Client: A phenylalanine in a loop near the C-terminus stands out at this site, with a tyrosine close by and a largely hydrophobic N-terminal helix supplying another surface. The target is a bacterial cupin domain-containing protein, and its partner is a three-helix minibinder of 67 residues.

Target: MTAKLKYFTTFCVLFVVSCSSMPADTASRCPNWPIRTRSEQQDIHEDWGSLTWLAGTQYGNADGLVLGRVVLKAGMSNPRHRHPKCEEVLYMLKGRIVHSLGNESYTLSAGDTMTIPAGVFHGARCIGDEDADMIVAYSEGIRMFEKESYAPR

Starting binder: NPIAEFLMELQTQIEKAQFDDDADMLKELLDMARSVLDEMDKQGVKESSQKRMLKILAEHMEKLLNN

This is the structural model for those sequences.
């Protein structure tokens, strides 16, 4: 368990105590609402590429959808996973991928969109010589994630 | 906003615990989520998008642990 999360847990408990008589909706807007600026966004780097979450409930700018940008490095794959409650649509900005959807696979290029129904396991592999770059949208403000073959020890 | 920061980090750690097949981590994360929710209930914190998100993440962790 990271010290950062233990710190946030303690701070959240103290914050709730100090805000006990606050109005009904205590969710804060992002600082420049209705705009969430590039400088407010964090890139999450992985061995296979990166994710940048653009909108969602925890970011203070959308409760009905999640929006993200995903980069897959040339030749890399993300893990197979599913979103139990969310329909996902992706839009290819650059590159080529082979995208699994259940037992099927599809090749996508720049300009293509793909729908991933809620609950269906899927994953992508970047093919060709350039990174794949895409926008992803989810039909709920909270993107749940389930890895295929989770097997705790 | 400490609740927002907690939710962002919690979501990241839930995903990491799944990749690591780490049930002990998930149990700790669930305990943290329950602690914040219990305090919210004790203090009469009203429903909000962030409180609902925390409830949904806790329910998801319970599902993962019951495999």
């Amino acid at each position: 368990m990271t010290a950062k999360l233990k710190y946030f847990t303690t701070f959240c408990v103290l914050f709730v105590v100090s805000c006990s008589s606050m109005p009904a909706d205590t969710a804060s807007r992002c600082p420049n609402w209705p705009i969430r600026t590039r400088s407010e966004q964090q890139d999450i780097h992985e061995d296979w590429g990166s994710l940048t979450w653009l909108a969602g409930t925890q970011y203070g700018n959308a409760d009905g959808l999640v929006l993200g940008r995903v980069v897959l490095k040339a030749g890399m794959s993300n893990p197979r996973h599913r979103h139990p409650k969310c329909e996902e649509v992706l839009y290819m900005l650059k590159g080529r991928i082979v995208h699994s959807l259940g037992n099927e696979s599809y090749t996508l290029s720049a300009g293509d969109t793909m729908t991933i129904p809620a609950g269906v396991f899927h994953g992508a592999r970047c093919i060709g010589d350039e990174d794949a770059d895409m926008i992803v949208a989810y039909s709920e403000g909270i993107r749940m994630f389930e890895k295929e073959s989770y097997a705790p020890r | 906003n400490p609740i927002a920061e907690f939710l962002m980090e919690l979501q990241t750690q839930i995903e990491k615990a799944q990749f690591d097949d780490d049930a002990d981590m998930l149990k700790e994360l669930l305990d943290m989520a329950r602690s914040v929710l219990d305090e919210m209930d004790k203090q009469g914190v009203k429903e909000s998008s962030q409180k609902r998100m925390l409830k949904i993440l806790a329910e998801h962790m319970e599902k993962l642990l019951n495999n």

Consultant: None of these binders has been made or assayed, so every structure and outcome is a prediction. Each design is compared with the parent sequence, meaning the best one so far, and all substitutions are in the binder.

Client: Does the design with isoleucine in place of Leu7, leucine in place of Met40 and asparagine in place of Ser49 gain or lose affinity?

Consultant: It is predicted to lose affinity. In the parent sequence, Leu7 rests against target Gln58, Met40 meets target Val16, and Ser49 hydrogen-bonds to target Asp63. The new design has no reliable bound arrangement, so the loss cannot be traced to any one contact.

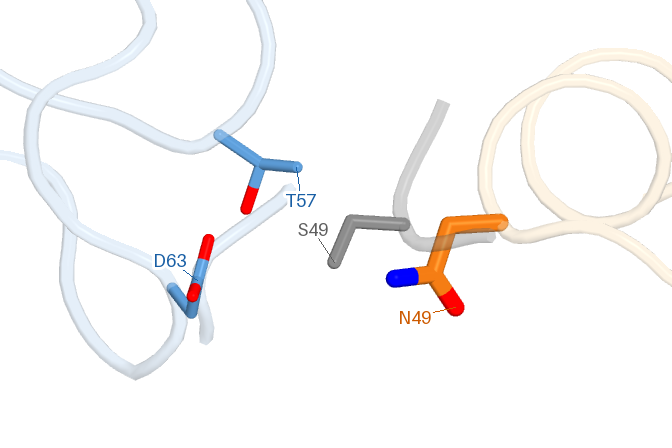
Asparagine in place of Ser49 near target Thr57 and Asp63, with the old side chain gray, the new one orange and target residues blue. Throughout, dashed lines are the polar contacts of just the one model drawn; the text follows the consensus of the predictions, so the two can differ.

Client: Do arginine in place of Glu39 and valine in place of Met40 disrupt association with the target?

Consultant: No, predicted association is unaffected. On the binder's second helix, Glu39 lies against target Val13, Val16 and Val17, whereas arginine meets only Val16. The shorter Val40 gives up methionine's contact with that same target valine. This patch seems tolerant, but the parent sequence stays.

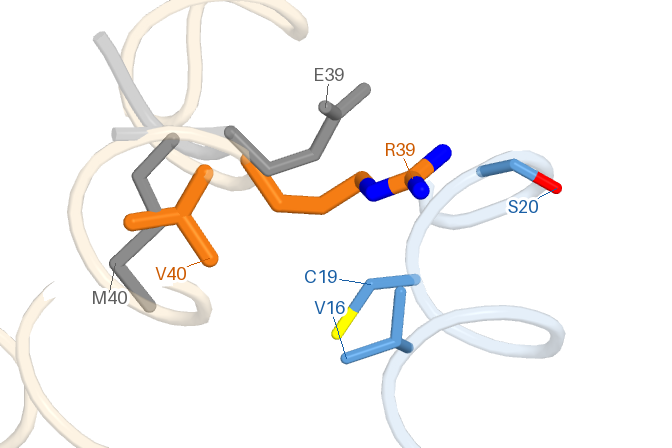
Arginine in place of Glu39 and valine in place of Met40 near target Val16, Cys19 and Ser20, with the old binder overlaid on the new pose.

Client: Is the interaction likely to be reinforced by glutamate in place of Met32?

Consultant: No, it is predicted to stay as it is. This second-helix glutamate keeps methionine's contacts with target Leu5, Lys6 and Thr9 and adds a hydrogen bond to the threonine. The cost of partly burying a charge may cancel that benefit.

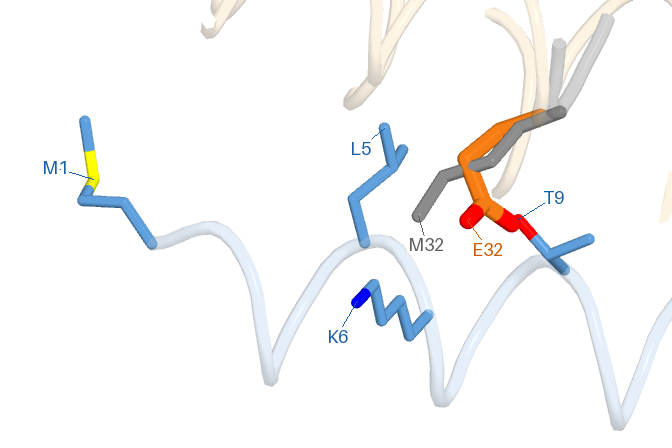
Glutamate in place of Met32 beside target Met1, Leu5, Lys6 and Thr9.

Client: Does the design with valine in place of Phe19 hold the target more tightly?

Consultant: Yes, far more tightly in the predictions, and it becomes the parent sequence. At the end of the binder's first helix, valine still sits against target Pro79 and Phe145. It keeps the backbone hydrogen bond to target Lys147 but no longer packs against that residue. The contacts alone don't explain so large a gain; perhaps the aromatic ring crowds a space that suits a compact side chain.

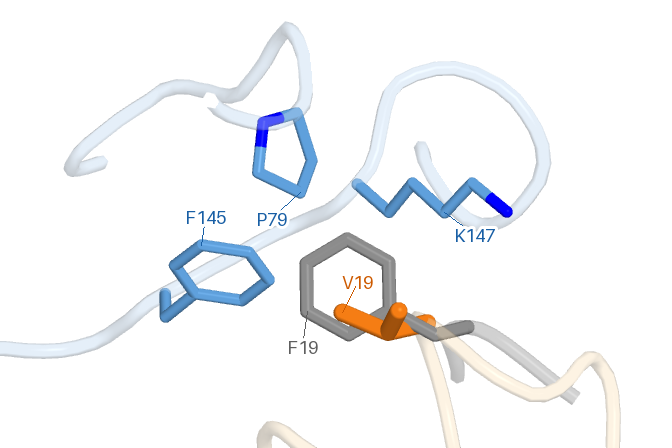
Valine in place of Phe19 beside target Pro79, Phe145 and Lys147.

Client: Is affinity gained or lost with tyrosine in place of Met25, valine in place of Leu26 and glutamate in place of Met53?

Consultant: Predicted affinity falls sharply. Tyr25 preserves the contact with target Met1, but Val26 scarcely reaches target Tyr150, which leucine covers. On the binder's third helix, Met53 spans target Thr57, Gln58 and Ile142, while glutamate retains only the isoleucine. Reduced packing at either position could be responsible.

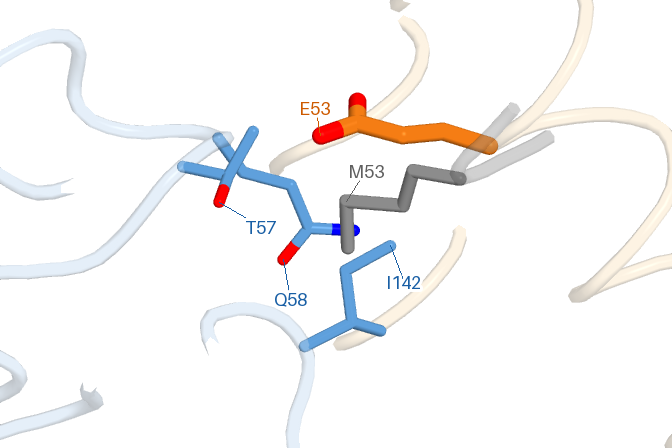
Glutamate in place of Met53 beside target Thr57, Gln58 and Ile142.

Client: With Val19 now in the binder, does glutamate in place of Met32 disrupt association?

Consultant: No, modelled association is again unaffected. Glutamate stays against target Leu5 and Thr9 and hydrogen-bonds to the latter, but drops methionine's contacts with target Met1 and Lys6. The trade looks even, and methionine remains.

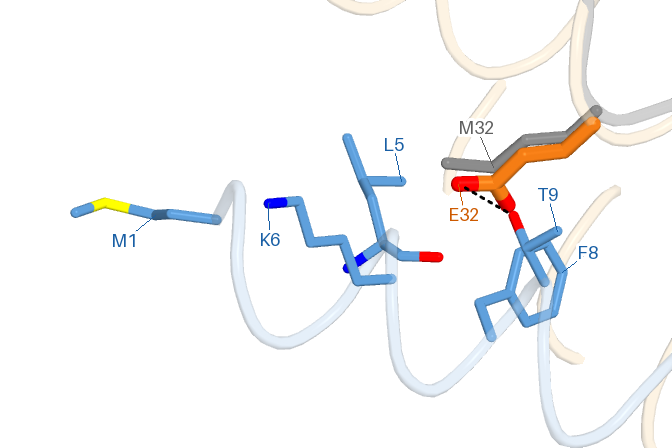
Glutamate in place of Met32 among target Met1, Leu5, Lys6, Phe8 and Thr9.

Client: Would alanine in place of Pro2 reinforce the interaction?

Consultant: No, it is expected to change little. At the start of the binder's first helix, proline touches target Phe11 and Phe15, and alanine keeps only Phe11. Reaching both rings appears unnecessary.

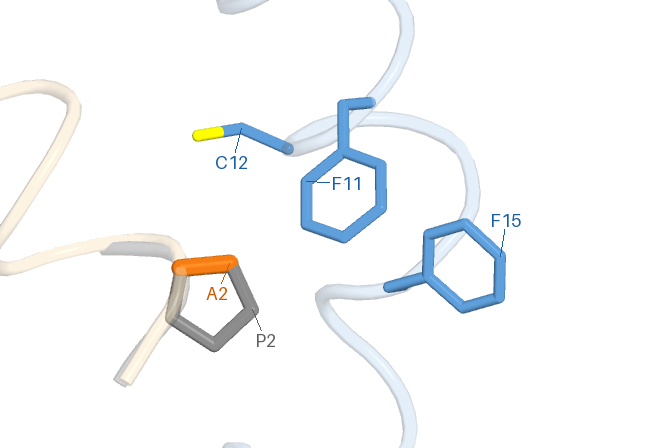
Alanine in place of Pro2 near target Phe11, Cys12 and Phe15.

Client: Is the grip tighter with valine in place of Met8, arginine in place of Lys16 and glutamate in place of Ile56?

Consultant: Yes, the computed grip tightens, and all three substitutions enter the parent sequence. Val8 keeps methionine's contacts with target Gln58 and Tyr59. Lys16, on the first helix, has no stable partner, whereas arginine forms a salt bridge with target Glu46. On the third helix, position 56 trades packing against target Ile142 for a salt bridge with target Lys85. The new charge pairs plausibly help, though this design cannot separate their contributions.

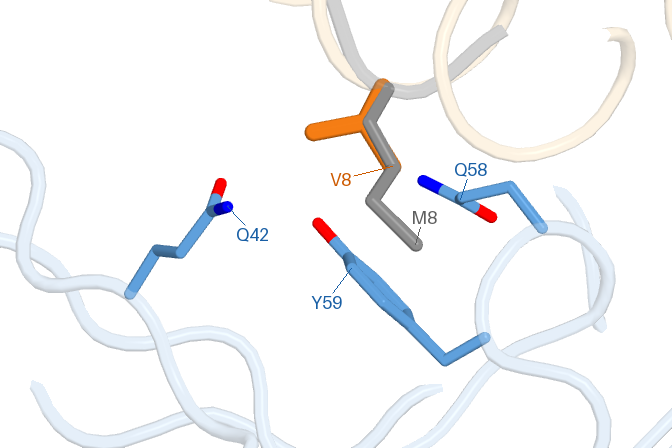
Valine in place of Met8 near target Gln42, Gln58 and Tyr59.

Client: Does affinity rise or fall with methionine in place of Ile3 and glycine in place of Ser49?

Consultant: Predicted affinity rises, and both are carried forward. Ile3 has no lasting contact in the parent sequence, while methionine grazes target Cys12 and Val16. Gly49, at the start of the third helix, gives up the hydrogen bond to target Asp63 and only brushes target Ser28 and Thr57. These faint contacts explain little. The binder may settle differently, since its Ala4 now meets target Tyr59 and its Val8 meets target Ile44.

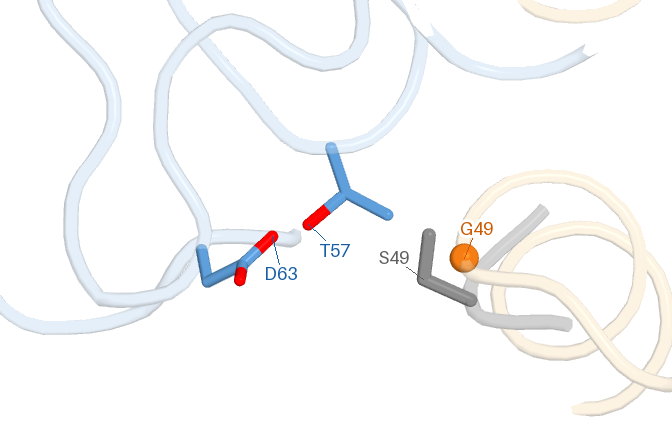
Glycine in place of Ser49 near target Thr57 and Asp63.

Client: Do leucine in place of Gln18 and phenylalanine in place of Glu56 disrupt association?

Consultant: Yes, predicted association is severely disrupted. Gln18, on the first helix, hydrogen-bonds to the backbone of target Phe145 and Lys147, which a leucine side chain cannot do. Glu56 lies against target Ile142 in this parent sequence. Losing the hydrogen bonds is a reasonable suspect, but no dependable pose emerges and the phenylalanine could also contribute.

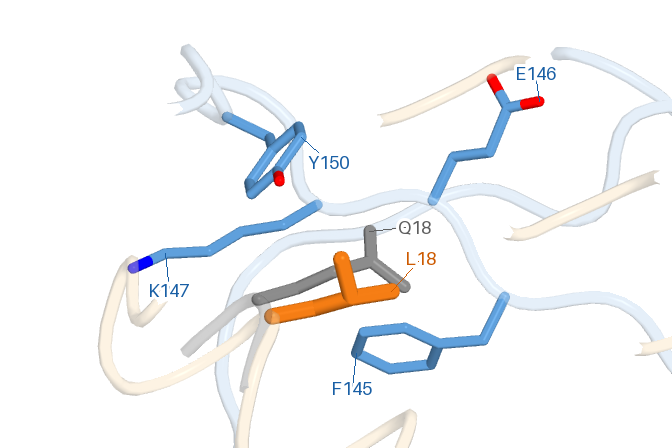
Leucine in place of Gln18 near target Phe145, Glu146, Lys147 and Tyr150.

Client: Are isoleucine in place of Leu26 and arginine in place of Lys46 likely to strengthen the interaction?

Consultant: No, its computed strength is similar. Isoleucine covers target Tyr150 as leucine does, and binder loop position 46 only skims target Ala24 with either side chain. Both substitutions conserve the chemistry, and neither is kept.

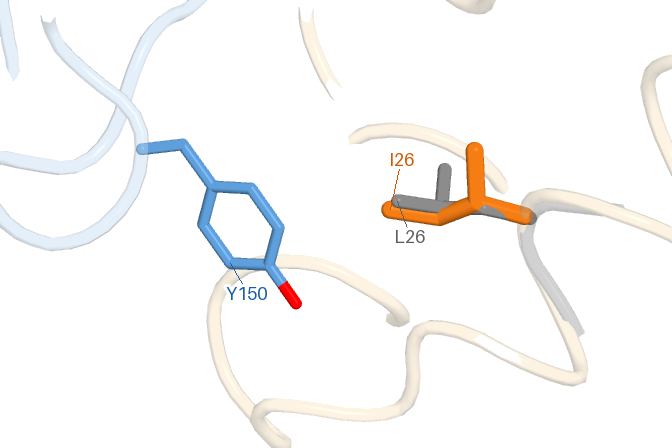
Isoleucine in place of Leu26 beside target Tyr150.

Client: Does the binder hold on more tightly with tryptophan in place of both Met53 and Leu64?

Consultant: No, its predicted grip loosens greatly. Trp53 retains target Gln58 and Ile142 and even adds a hydrogen bond to the glutamine. Farther along the third helix, Trp64 meets target Lys147 instead of Glu146 and Tyr150, and binder Gln18 also loses that tyrosine. The bulky rings may disturb the fit along the target's C-terminal stretch.

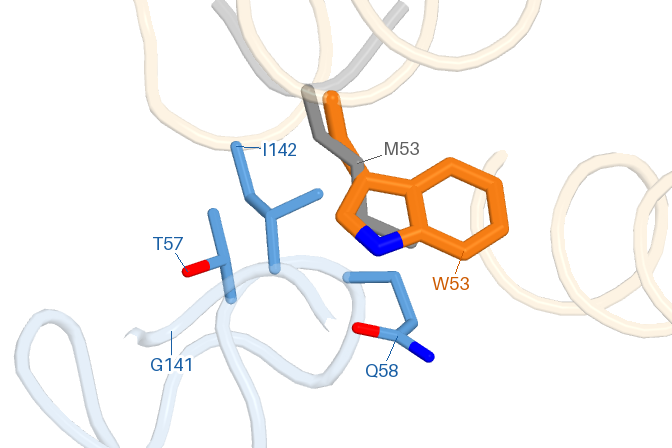
Tryptophan in place of Met53 near target Thr57, Gln58, Gly141 and Ile142.

Client: Does the design with glutamine in place of Arg16 gain or lose affinity?

Consultant: It loses predicted affinity. Arginine makes a salt bridge with target Glu46 and a hydrogen bond to the backbone of target His45, whereas neutral glutamine hardly reaches the glutamate. Since the original lysine also lacks a steady contact, arginine's reach and guanidinium group probably matter beyond charge alone.

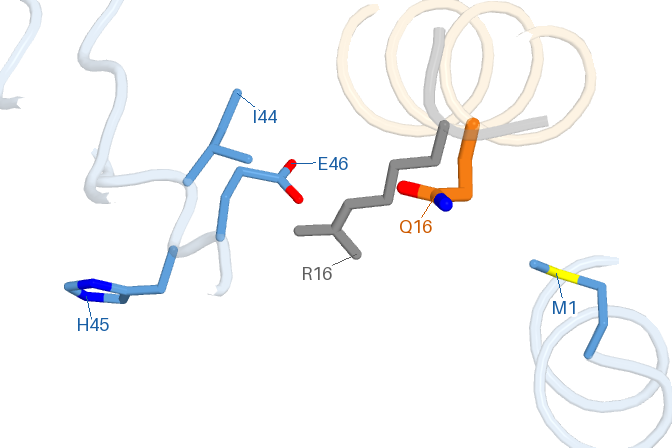
Glutamine in place of Arg16 near target Ile44, His45 and Glu46.

Client: Is association disrupted by glutamate in place of Leu7 and tyrosine in place of Leu64?

Consultant: Yes, badly, according to the predictions. Glu7 keeps little of leucine's contact with target Gln58. Tyr64, like tryptophan, leaves target Glu146 and Tyr150 for Lys147. That recurrence suggests large aromatics fit poorly here, although neither appears without a second substitution.

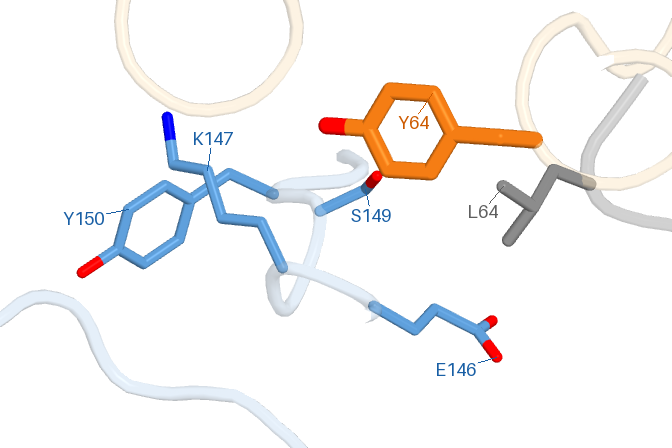
Tyrosine in place of Leu64 near target Glu146, Lys147, Ser149 and Tyr150.

Client: Would aspartate in place of Glu5 and alanine in place of Glu9 reinforce the interaction?

Consultant: No, the modelled interaction is about as strong as before. On the first helix, position 5 is marginal either way, skirting target Gln42. Ala9 gives up the salt bridge with target Lys4 and the packing against target Leu5, so that charge pair seems dispensable.

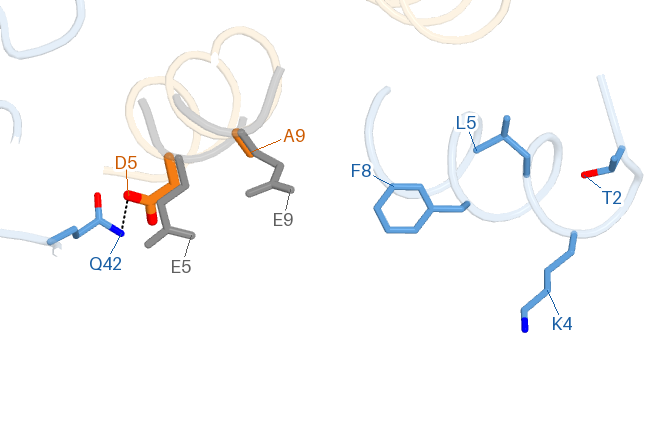
Alanine in place of Glu9 and aspartate in place of Glu5 near target Lys4, Leu5, Phe8 and Gln42.

Client: Is the hold tighter with tryptophan in place of Leu10, asparagine in place of Ser48 and valine in place of Met53?

Consultant: No, it is predicted to be much looser. Position 10 exchanges a glancing contact with target Leu5 for packing against target Phe8. Loop position 48 leaves target Ala24 and just grazes target Ser28. Val53 still meets target Gln58 and Ile142 and adds Thr57. These contacts don't account for so large a loss.

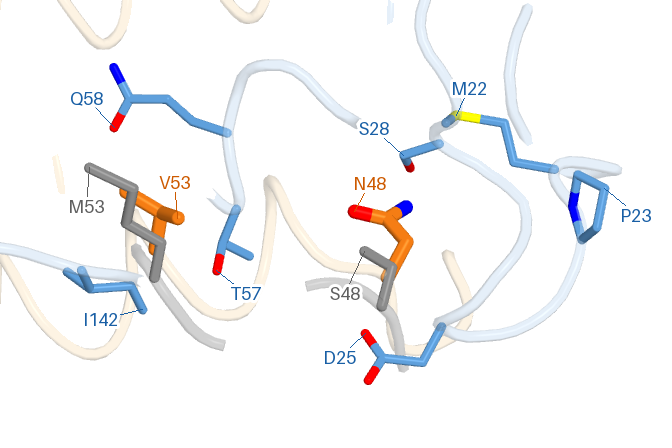
Valine in place of Met53 and asparagine in place of Ser48 near target Ser28, Thr57, Gln58 and Ile142.

Client: Is affinity gained or lost with histidine in place of Gln13, isoleucine in place of Gln18 and phenylalanine in place of Glu39?

Consultant: Computed affinity drops steeply, and the binder shifts on the target. Position 13 moves from target Leu5 to Phe8, and position 39 leaves target Val13 and Val17 for a faint touch on Ser20. Ile18 lies against target Phe145 and Lys147 without glutamine's hydrogen bonds to their backbone. That again points to those bonds, though the other substitutions may share the blame.

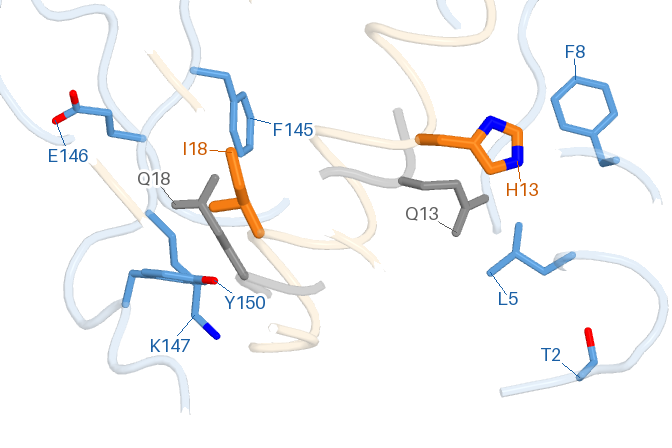
Isoleucine in place of Gln18 and histidine in place of Gln13 near target Leu5, Phe8, Phe145, Lys147 and Tyr150.

Client: Which design comes out best overall?

Consultant: The one whose changes from the start are Met3, Val8, Arg16, Val19, Gly49 and Glu56. It is predicted to bind far better than the starting binder, with a confidently modelled interface.

Final binder: NPMAEFLVELQTQIERAQVDDDADMLKELLDMARSVLDEMDKQGVKESGQKRMLKELAEHMEKLLNN

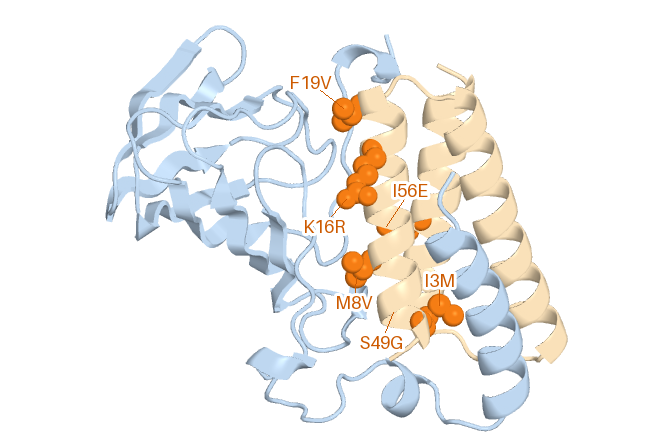
The whole final complex, with the target pale blue, the binder pale orange and side chains that differ from the start as orange spheres.

Client: What does this target want from a binder?

Consultant: The predictions favor a close fit around target Phe145 and Tyr150. The clearest evidence supports compact valine over phenylalanine at binder position 19 and, elsewhere, arginine at 16 to reach target His45 and Glu46.

Designs with several substitutions suggest, less firmly, keeping glutamine at binder position 18 to bond with the target backbone, leucine or isoleucine at 26 and leucine at 64 against target Tyr150, and leucine at 7 and flexible methionine at 53 against target Gln58. They argue against hydrophobic replacements at 18, large aromatics at 53 or 64, and glutamate at 7 or 53.

Binder positions 2, 9, 32 and 39, facing the target's N-terminal helix, appear more forgiving. Adding a hydrogen bond or removing a salt bridge along that helix leaves predicted binding about the same.